Substitutions in a minibinder against a Trichosporon cupin

The target is a cupin type-1 domain-containing protein from Trichosporon asahii var. asahii.

Target sequence: MPANPVIKKDDVKFEDRTHWLNKSVSFKQARLANQAGMSKSAVNLNVLGPDMESTEMHAHSSAEEWLYIIRGSGTLFLIPPGPSPLSTKDDPDAASKIQECTLEPGDFVGLPVPQQWAHTLKAGKGGIEYLVGANCYDAGVCQYPLKNKTLIIANVQRVTCDTDAFQGGCCK

Starting minibinder: MKISKIKIKLPNGKYKEVTIPSKDEDDFEIEFNSSKKGPTTVKLINAKGNVKTIDGYRFDDDEEF

The predicted pose of the binder on its target:
Amino acid sequence: MPANPVIKKDDVKFEDRTHWLNKSVSFKQARLANQAGMSKSAVNLNVLGPDMESTEMHAHSSAEEWLYIIRGSGTLFLIPPGPSPLSTKDDPDAASKIQECTLEPGDFVGLPVPQQWAHTLKAGKGGIEYLVGANCYDAGVCQYPLKNKTLIIANVQRVTCDTDAFQGGCCK
Amino acid sequence: MKISKIKIKLPNGKYKEVTIPSKDEDDFEIEFNSSKKGPTTVKLINAKGNVKTIDGYRFDDDEEF
């Protein structure tokens, strides 16, 4: 028998989320698509308290990502496309190029692949509640330009490296 | 914008290609063979077949959403 396609509000399972690269990440998340047994799409309900951050400034190679704001407000921080989005060591002015966009209920963010806008979301003083979704993928790279980190994804395997280790020629 | 095409070796031995924004437009392959968490070695292999080994760290956290 296929799984019940309906997750009632009272059956939503929240868990605490943190981030390996950003200690300001602490929020409640419900992995709705996972709870429904979906394997090709991720859809998560995120509830951030005041001033909490969703993640670390990052861009995905393989996740076509979207956000939809349900309640509250926050600021989306963006590093625009540019000549060197790899790390702050490659562009020491990257932090000064950060753009801010206020997000309110009904607002939508779309990030087609490969993502060219590095991004992260910070809740306003009243918190923010939003859906975030993306396709699942079996290979990808996530770049963290403000922290000199690159995450390499191969199925369930995850490896993080310093981004600047890629420079100076792939092979000495 | 400059890009690199990289091939990531999956656990089944097959490669998948991804495209990333890049400073130098170098294409390369990436592989790592450690099955345990913790320190590991990552190989970068350029189009000429030259290999660079860099330090990596394996873990299980897969959520960025």

None of these binders has been made or tested; every structure and binding effect is a prediction.

If you try L10F/K23R/E63D in the starting binder, what do you anticipate? Leu10 rests on target Asp138 and Ala154, Lys23 grazes target Pro83 and Ser84, and Glu63 forms a salt bridge with target Arg17. The prediction is a large decline in binding. The pose shifts, Phe10 trades Asp138 for target Asn155, and Arg23 stays peripheral. Asp63 loses the salt bridge, perhaps through its shorter reach, though the three effects cannot be separated.

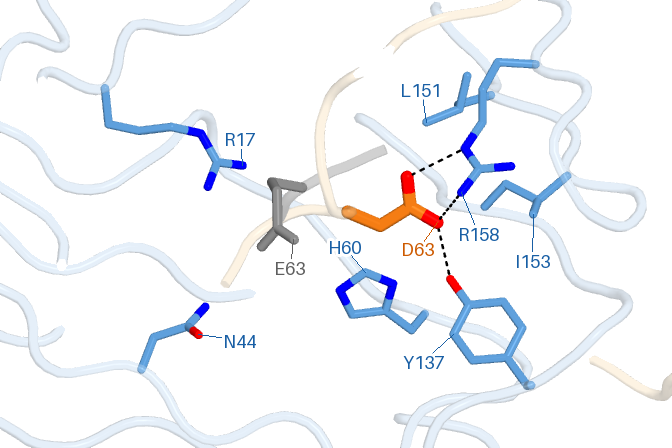
E63D, with the old side chain in gray, the new one in orange, and target residues including Arg17 and His60 in blue. The close-ups each come from a single predicted structure, whose polar contacts are dashed; the text counts only contacts that most of the models share.

The starting design remains the running best, so does I8L/P21R/Y57W make it stick better? Ile8, on the first strand, nestles against target Ala139, Gly140, Ile152 and Ala154. Pro21 makes only glancing contacts, and Tyr57 pairs its backbone with that of target Thr160. No, predicted binding is far worse. The mutant cannot be placed reliably on the target, so there are no new contacts to explain why.

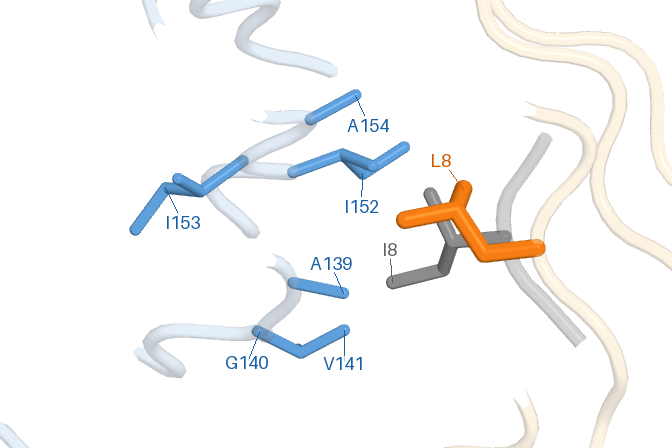
I8L laid onto the earlier pose, near target Ala139, Gly140, Ile152 and Ala154.

What would you predict for complex formation with I6M/V18L/S34D? On the first two strands, Ile6 brushes target Val141 and Val18 sits on target Ala139, while loop residue Ser34 skims target Gln157. The complex is predicted to be disfavored. Met6 now packs against Val141 and Leu18 adds target Gly140, but binder Met1 and Leu10 lose contacts. The new side chains may gain their local packing at the expense of the wider fit.

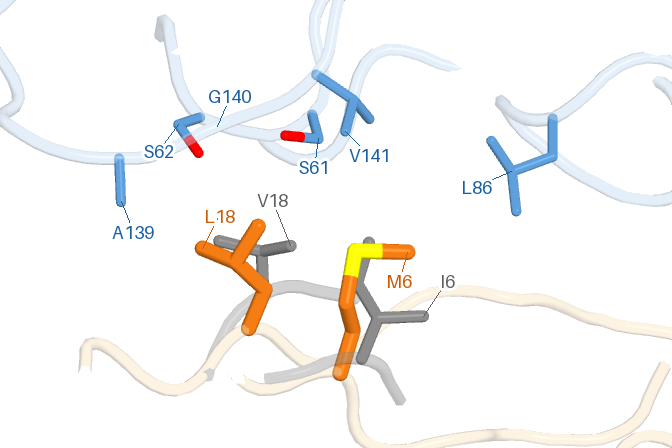
V18L and I6M beside target Ala139, Gly140 and Val141.

How does L10I/R58K affect binding strength? Leu10 touches target Asp138 and Ala154, and Arg58, on the fifth strand, lies along target Gln157 and Val159. Computed binding strength decreases. Lys58 keeps the same partners, whereas Ile10 retains only Ala154. Isoleucine branches closer to the backbone than leucine and may fit this spot less well, although neither substitution is tried alone.

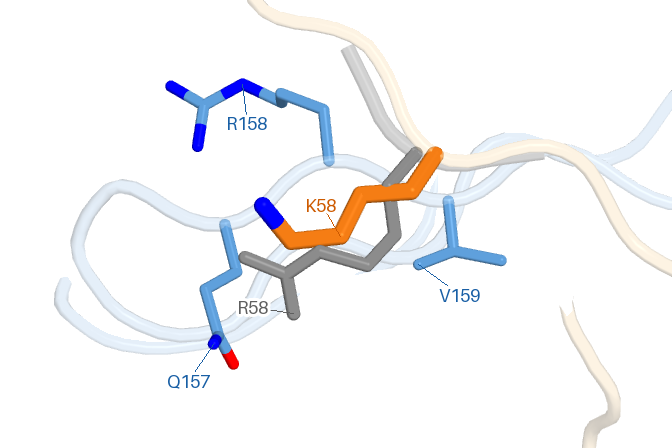
R58K beside target Gln157, Arg158 and Val159.

What would you expect from I8D/K16Y/V51K? Ile8 covers the nonpolar patch around target Ala139 and Ile152, Lys16 on the second strand forms a salt bridge with target Asp138, and Val51 has no lasting contact. Modelled binding declines. Asp8 leaves the patch to hydrogen-bond with target Gln157, Tyr16 lies against Asp138 without pairing its charge, and Lys51 just reaches target Cys170. Burying a carboxylate is costly, which probably makes aspartate a poor match for that patch.

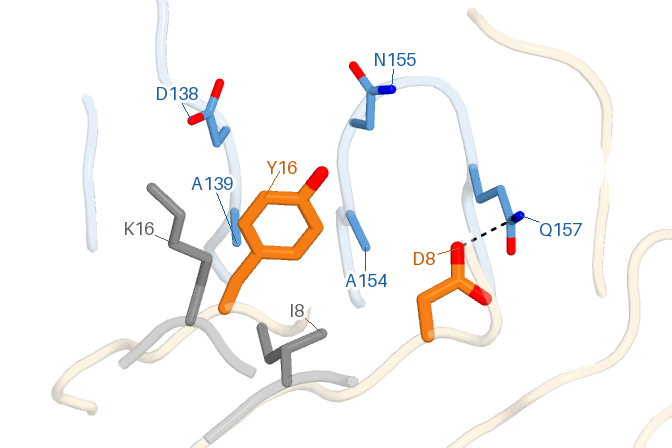
I8D and K16Y near target Asp138, Ala139 and Gln157, with the old binder laid onto the new pose.

Does S22D/E63Q tighten the binder's hold? Both positions are in loops, where Ser22 has no regular partner and Glu63 pairs with target Arg17. No, the hold is predicted to be much weaker. Asp22 grazes target Leu86, and Gln63 hydrogen-bonds to Arg17 but has no charge to offer it. Binder Lys16 also loses its salt bridge with target Asp138, so weaker electrostatic attraction is a plausible cause.

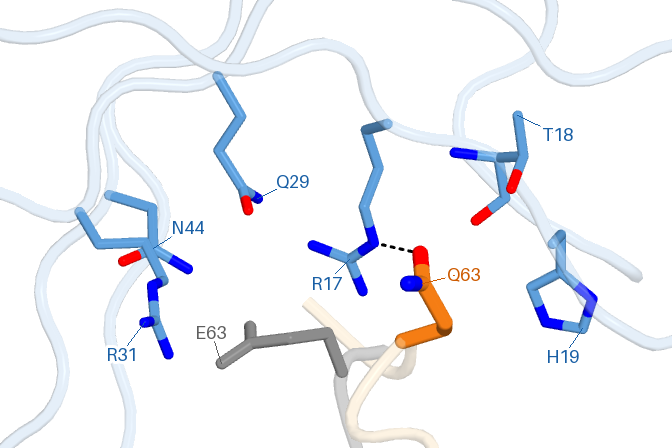
E63Q with target Arg17, His19 and Gln29.

Will I6Y/L10A/G56N favor the complex or disfavor it? Ile6 lightly touches target Val141, Leu10 leans on target Asp138 and Ala154, and Gly56 skirts the target strand from Val159 to Cys161. Complex formation is predicted to be strongly disfavored. No dependable arrangement of the two proteins emerges. Alanine would offer less packing surface than leucine, but that explanation is conjecture.

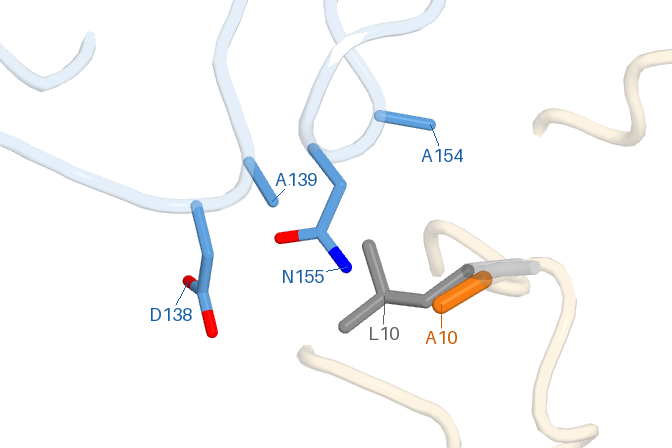
L10A laid onto the earlier pose, near target Asp138 and Ala154.

What is the impact of L44F/F65E on binding strength? Leu44, on the fourth strand, meets target Phe166 and Cys170. The binder's terminal Phe65 tucks against target Ala63, Glu65, Val132 and Ala134. Predicted strength falls sharply. Phe44 exchanges Cys170 for target Ala165, and the new glutamate keeps only Val132 of the ring's packing partners. A negative charge probably suits neither the nonpolar side chains there nor the target's own glutamate.

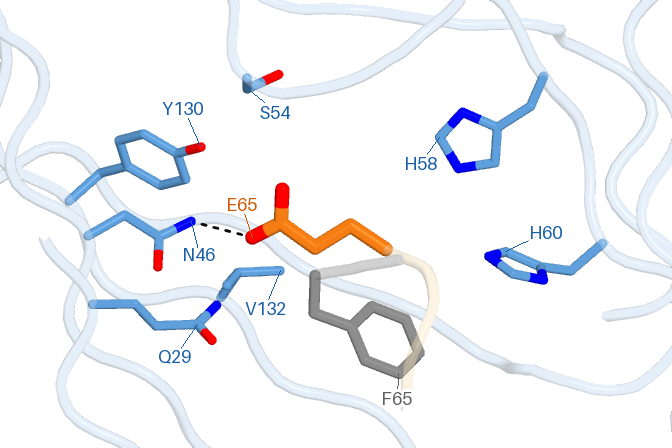
F65E among target Gln29, His58, His60 and Val132.

Suppose you try K52F/D61Q/E64L: what happens? Lys52, on the fifth strand, hydrogen-bonds to the target backbone at Ala165 and Gln167. In the binder's tail, Asp61 brushes target Trp20 and Arg158, and Glu64 contacts target His60, Cys142 and Tyr144. Binding is expected to decline. Phe52 lies against target Gly169 and Lys172, Gln61 stays marginal, and Leu64 moves to target Arg17, His19 and Phe27. A phenyl ring cannot replace lysine's hydrogen bonds, and this may contribute, along with contacts lost by binder Phe65.

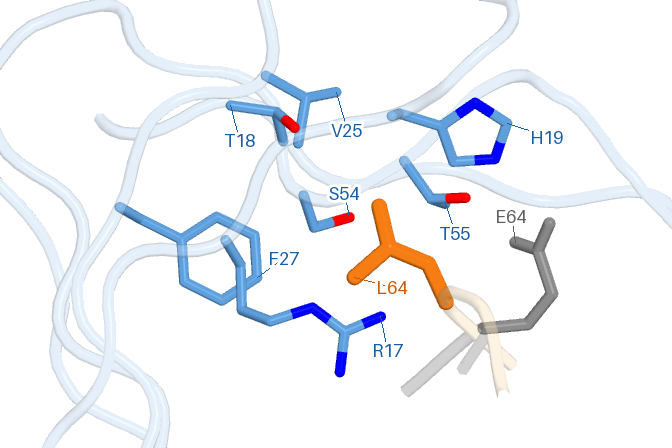
E64L beside target Arg17, His19 and Phe27.

Would P11L/E64Y/F65Y help the binder stick? Pro11, in a loop, sits against target Ala154, Asn155 and Gln157. Glu64 hydrogen-bonds to target Tyr144, and Phe65 occupies the site by target Val132 and Ala134. No, computed binding is far worse. Leu11 keeps only Gln157, and both tyrosines make just fleeting contact. The terminal site may have no place for an added hydroxyl, or the bulky neighbor may pull the tail away.

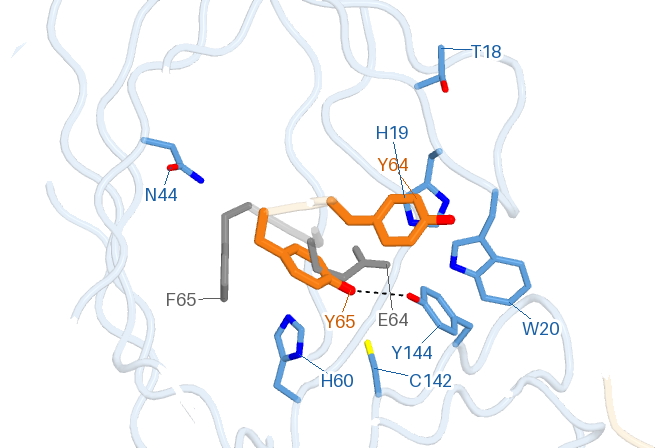
F65Y and E64Y with target Asn44, His60, Cys142 and Tyr144.

How should complex formation respond to I8E/K16F/F59V? Ile8 covers its nonpolar patch, Lys16 pairs with target Asp138, and Phe59, just past the fifth strand, lies against target Trp20, Leu151, Arg158 and Thr160. The modelled complex is less favorable. Glu8 turns to target Gln157, as aspartate does, Phe16 gives up the salt bridge, and Val59 no longer reaches Leu151 or Thr160. Any of these could matter, and an acid again appears ill suited to position 8.

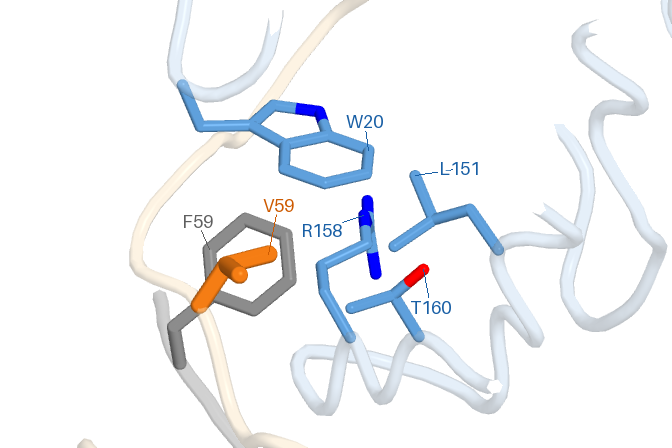
F59V among target Trp20, Leu151, Arg158 and Thr160.

Does binding strength rise or fall with K23L/T40D/V42N? Lys23 grazes target Pro83 and Ser84, while Thr40 and Val42, on the fourth strand, touch target Val159 and Cys161 respectively. It is predicted to fall a long way. Leu23 settles on Pro83, Asp40 loses contact, and Asn42 moves to Val159. Binder Ile8 also slips off target Ala139 and Gly140. Making the fourth strand more polar may unsettle its seating against a largely nonpolar surface.

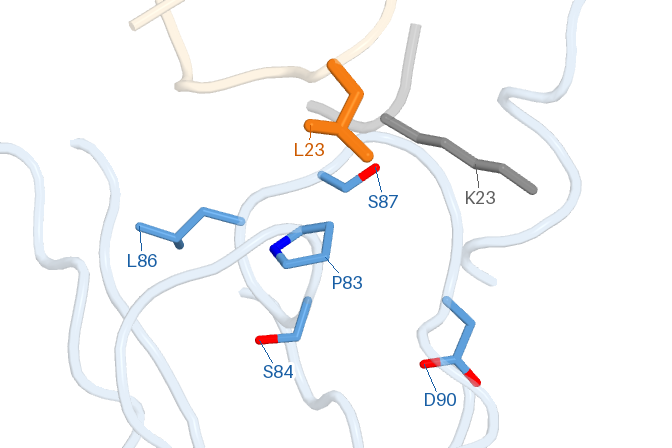
K23L near target Pro83, Ser84 and Leu86.

What outcome do you anticipate for D55L/E64Q? Asp55, on the fifth strand, only skims target Thr160 and Cys161, and Glu64 engages target His60, Cys142 and Tyr144. The prediction is a steep decline in binding. With no trustworthy pose for this mutant, the contacts cannot tell us which substitution is responsible.

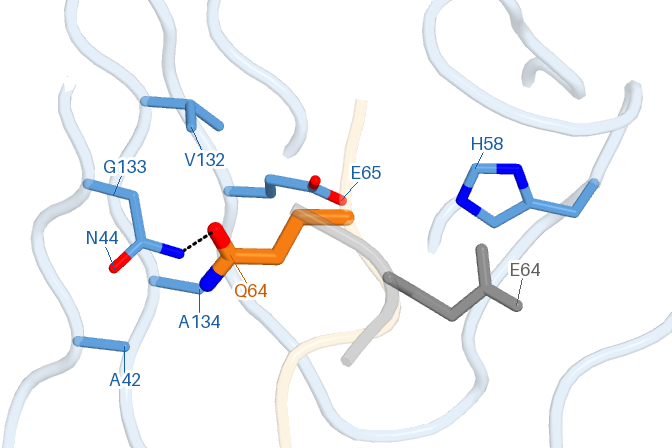
E64Q laid onto the earlier pose, near target Asn44, His58 and Val132.

Is the binder any stickier with K9V/N46T/D61Q? Lys9 brushes target Ala154, Asn46 on the fourth strand rests against target Cys170, and Asp61 lies at the edge of target Trp20 and Arg158. No, its predicted binding is much poorer. The binder adopts a different pose, with Val9 and Thr46 lacking stable partners and Gln61 on target Val156. The modest original contacts do not readily explain so large a change.

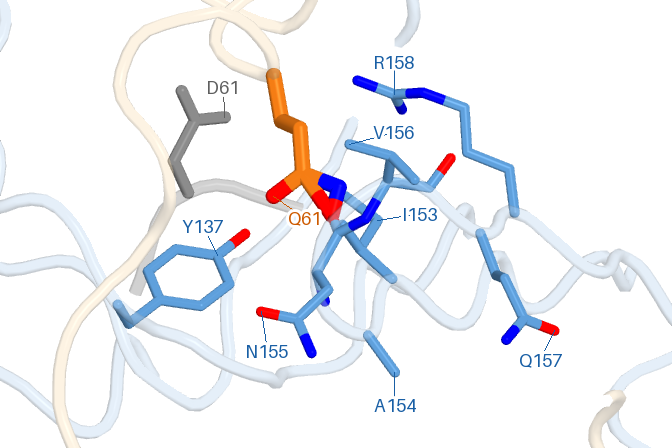
D61Q near target Val156 and Arg158, with the old binder laid onto the new pose.

What do you predict D55K/R58A does to complex formation? Both sit on the fifth strand, where Asp55 skims target Thr160 and Cys161 and Arg58 lies along target Gln157 and Val159. Complex formation is predicted to be favored, and this mutant becomes the running best. Lys55 remains peripheral, Ala58 only grazes target Arg158 and Val159, and binder Phe65 gains target His60. Removing a positive charge near target Arg158 might ease repulsion, which the earlier R58K would not do, but Lys55 could equally deserve the credit.

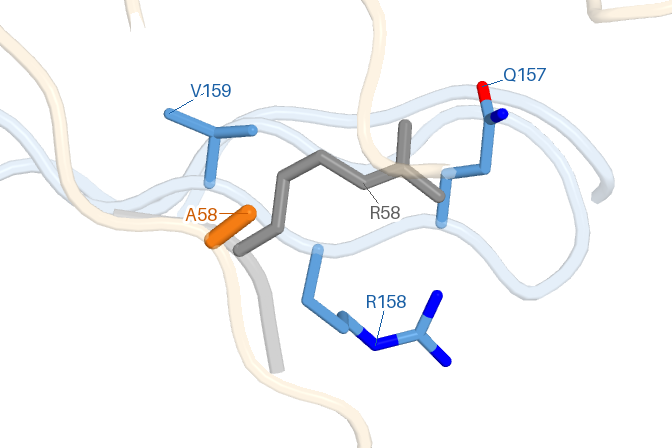
R58A beside target Gln157, Arg158 and Val159.

With D55K/R58A carried forward, how does D26E/F59I/E64A change binding strength? Loop residue Asp26 has no lasting contact, Phe59 lies against target Trp20, Leu151, Arg158 and Thr160, and Glu64 now merely brushes target Arg17, His19 and Thr55. Computed strength increases, making this the running best. Glu26 reaches target Gly169 and Cys170, hydrogen-bonding to the latter's backbone. Ile59 keeps the partners of phenylalanine, unlike the smaller valine. Ala64 touches little, while binder Asp61 gains a salt bridge with target Arg17. Longer reach at position 26 and a resettled tail may both help.

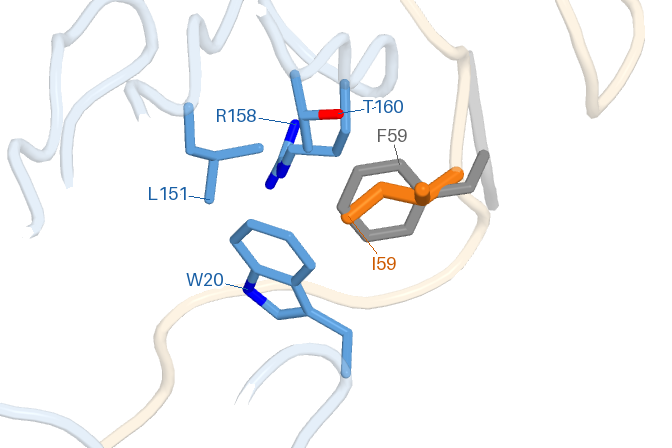
F59I among target Trp20, Leu151, Arg158 and Thr160.

If you add T19Q/I20E/V42W to that design, what do you expect? On the second strand, Thr19 grazes target Ser61 and Pro114, and Ile20 packs against target Val141 and Phe166. Val42 now touches target Val159. A large decline in binding is predicted. The pose shifts, and although Trp42 reaches target Ile152 as well as Val159, Gln19 and Glu20 hold no steady contact. A charge in place of nonpolar Ile20 is a likely cause, perhaps compounded by the bulk of tryptophan.

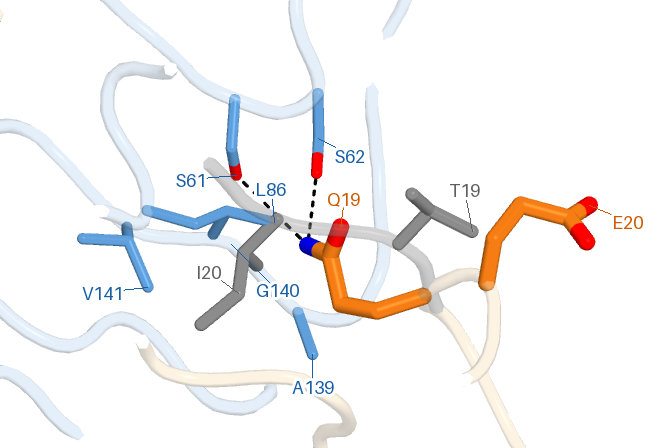
I20E and T19Q near target Ser61, Gly140 and Val141, with the old binder laid onto the new pose.

The best design overall therefore carries D26E/D55K/R58A/F59I/E64A. It is predicted to bind far better than the starting design, with a confidently modelled interface.

Final sequence: MKISKIKIKLPNGKYKEVTIPSKDEEDFEIEFNSSKKGPTTVKLINAKGNVKTIKGYAIDDDEAF

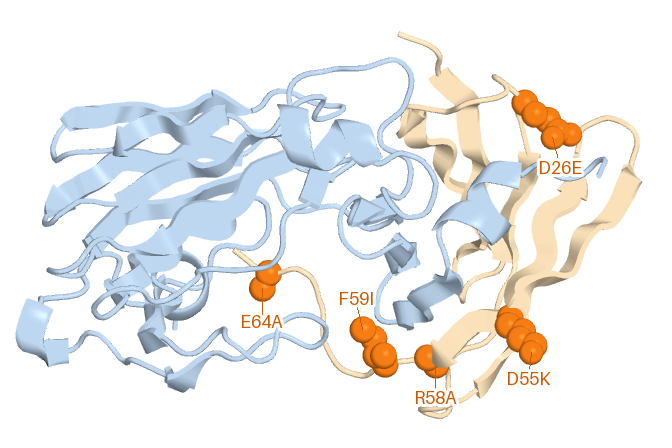
The whole final complex, with the target in pale blue, the binder in pale orange, and side chains that differ from the start as orange spheres.

So what does this target want from a binder? The predictions favor a broad nonpolar face. Binder Ile8, Leu10 and Val18 cover the region around target Ala139 and Ala154, Phe32 lies over target Ile152 and Val159, and Ile20, Phe28, Ile30, Leu44 and Ile54 gather around target Phe166. They also favor a hydrophobic residue at binder position 59 large enough to reach target Leu151, and phenylalanine at position 65 against target Val132 and Ala134.

Around that face, the favored design places polar partners. The backbones of binder Tyr57 and Ile59 pair with the target strand at Thr160 and Arg158. Binder Lys16, Asp61 and Asp62 meet the opposite charges of target Asp138, Arg17 and Arg158. Binder Glu63 hydrogen-bonds to target His19, Thr55 and Tyr144, while the long side chains of Glu26 and Lys52 reach backbone near the target's C-terminus. Binder positions 58 and 64 can make do with alanine.

Because the substitutions come in groups, each individual lesson is an inference. Still, the predictions weigh against acids at binder positions 8, 20 and 65, against reshaping Leu10, against shortening or neutralizing Glu63, and against trading Lys16 or Lys52 for an aromatic ring.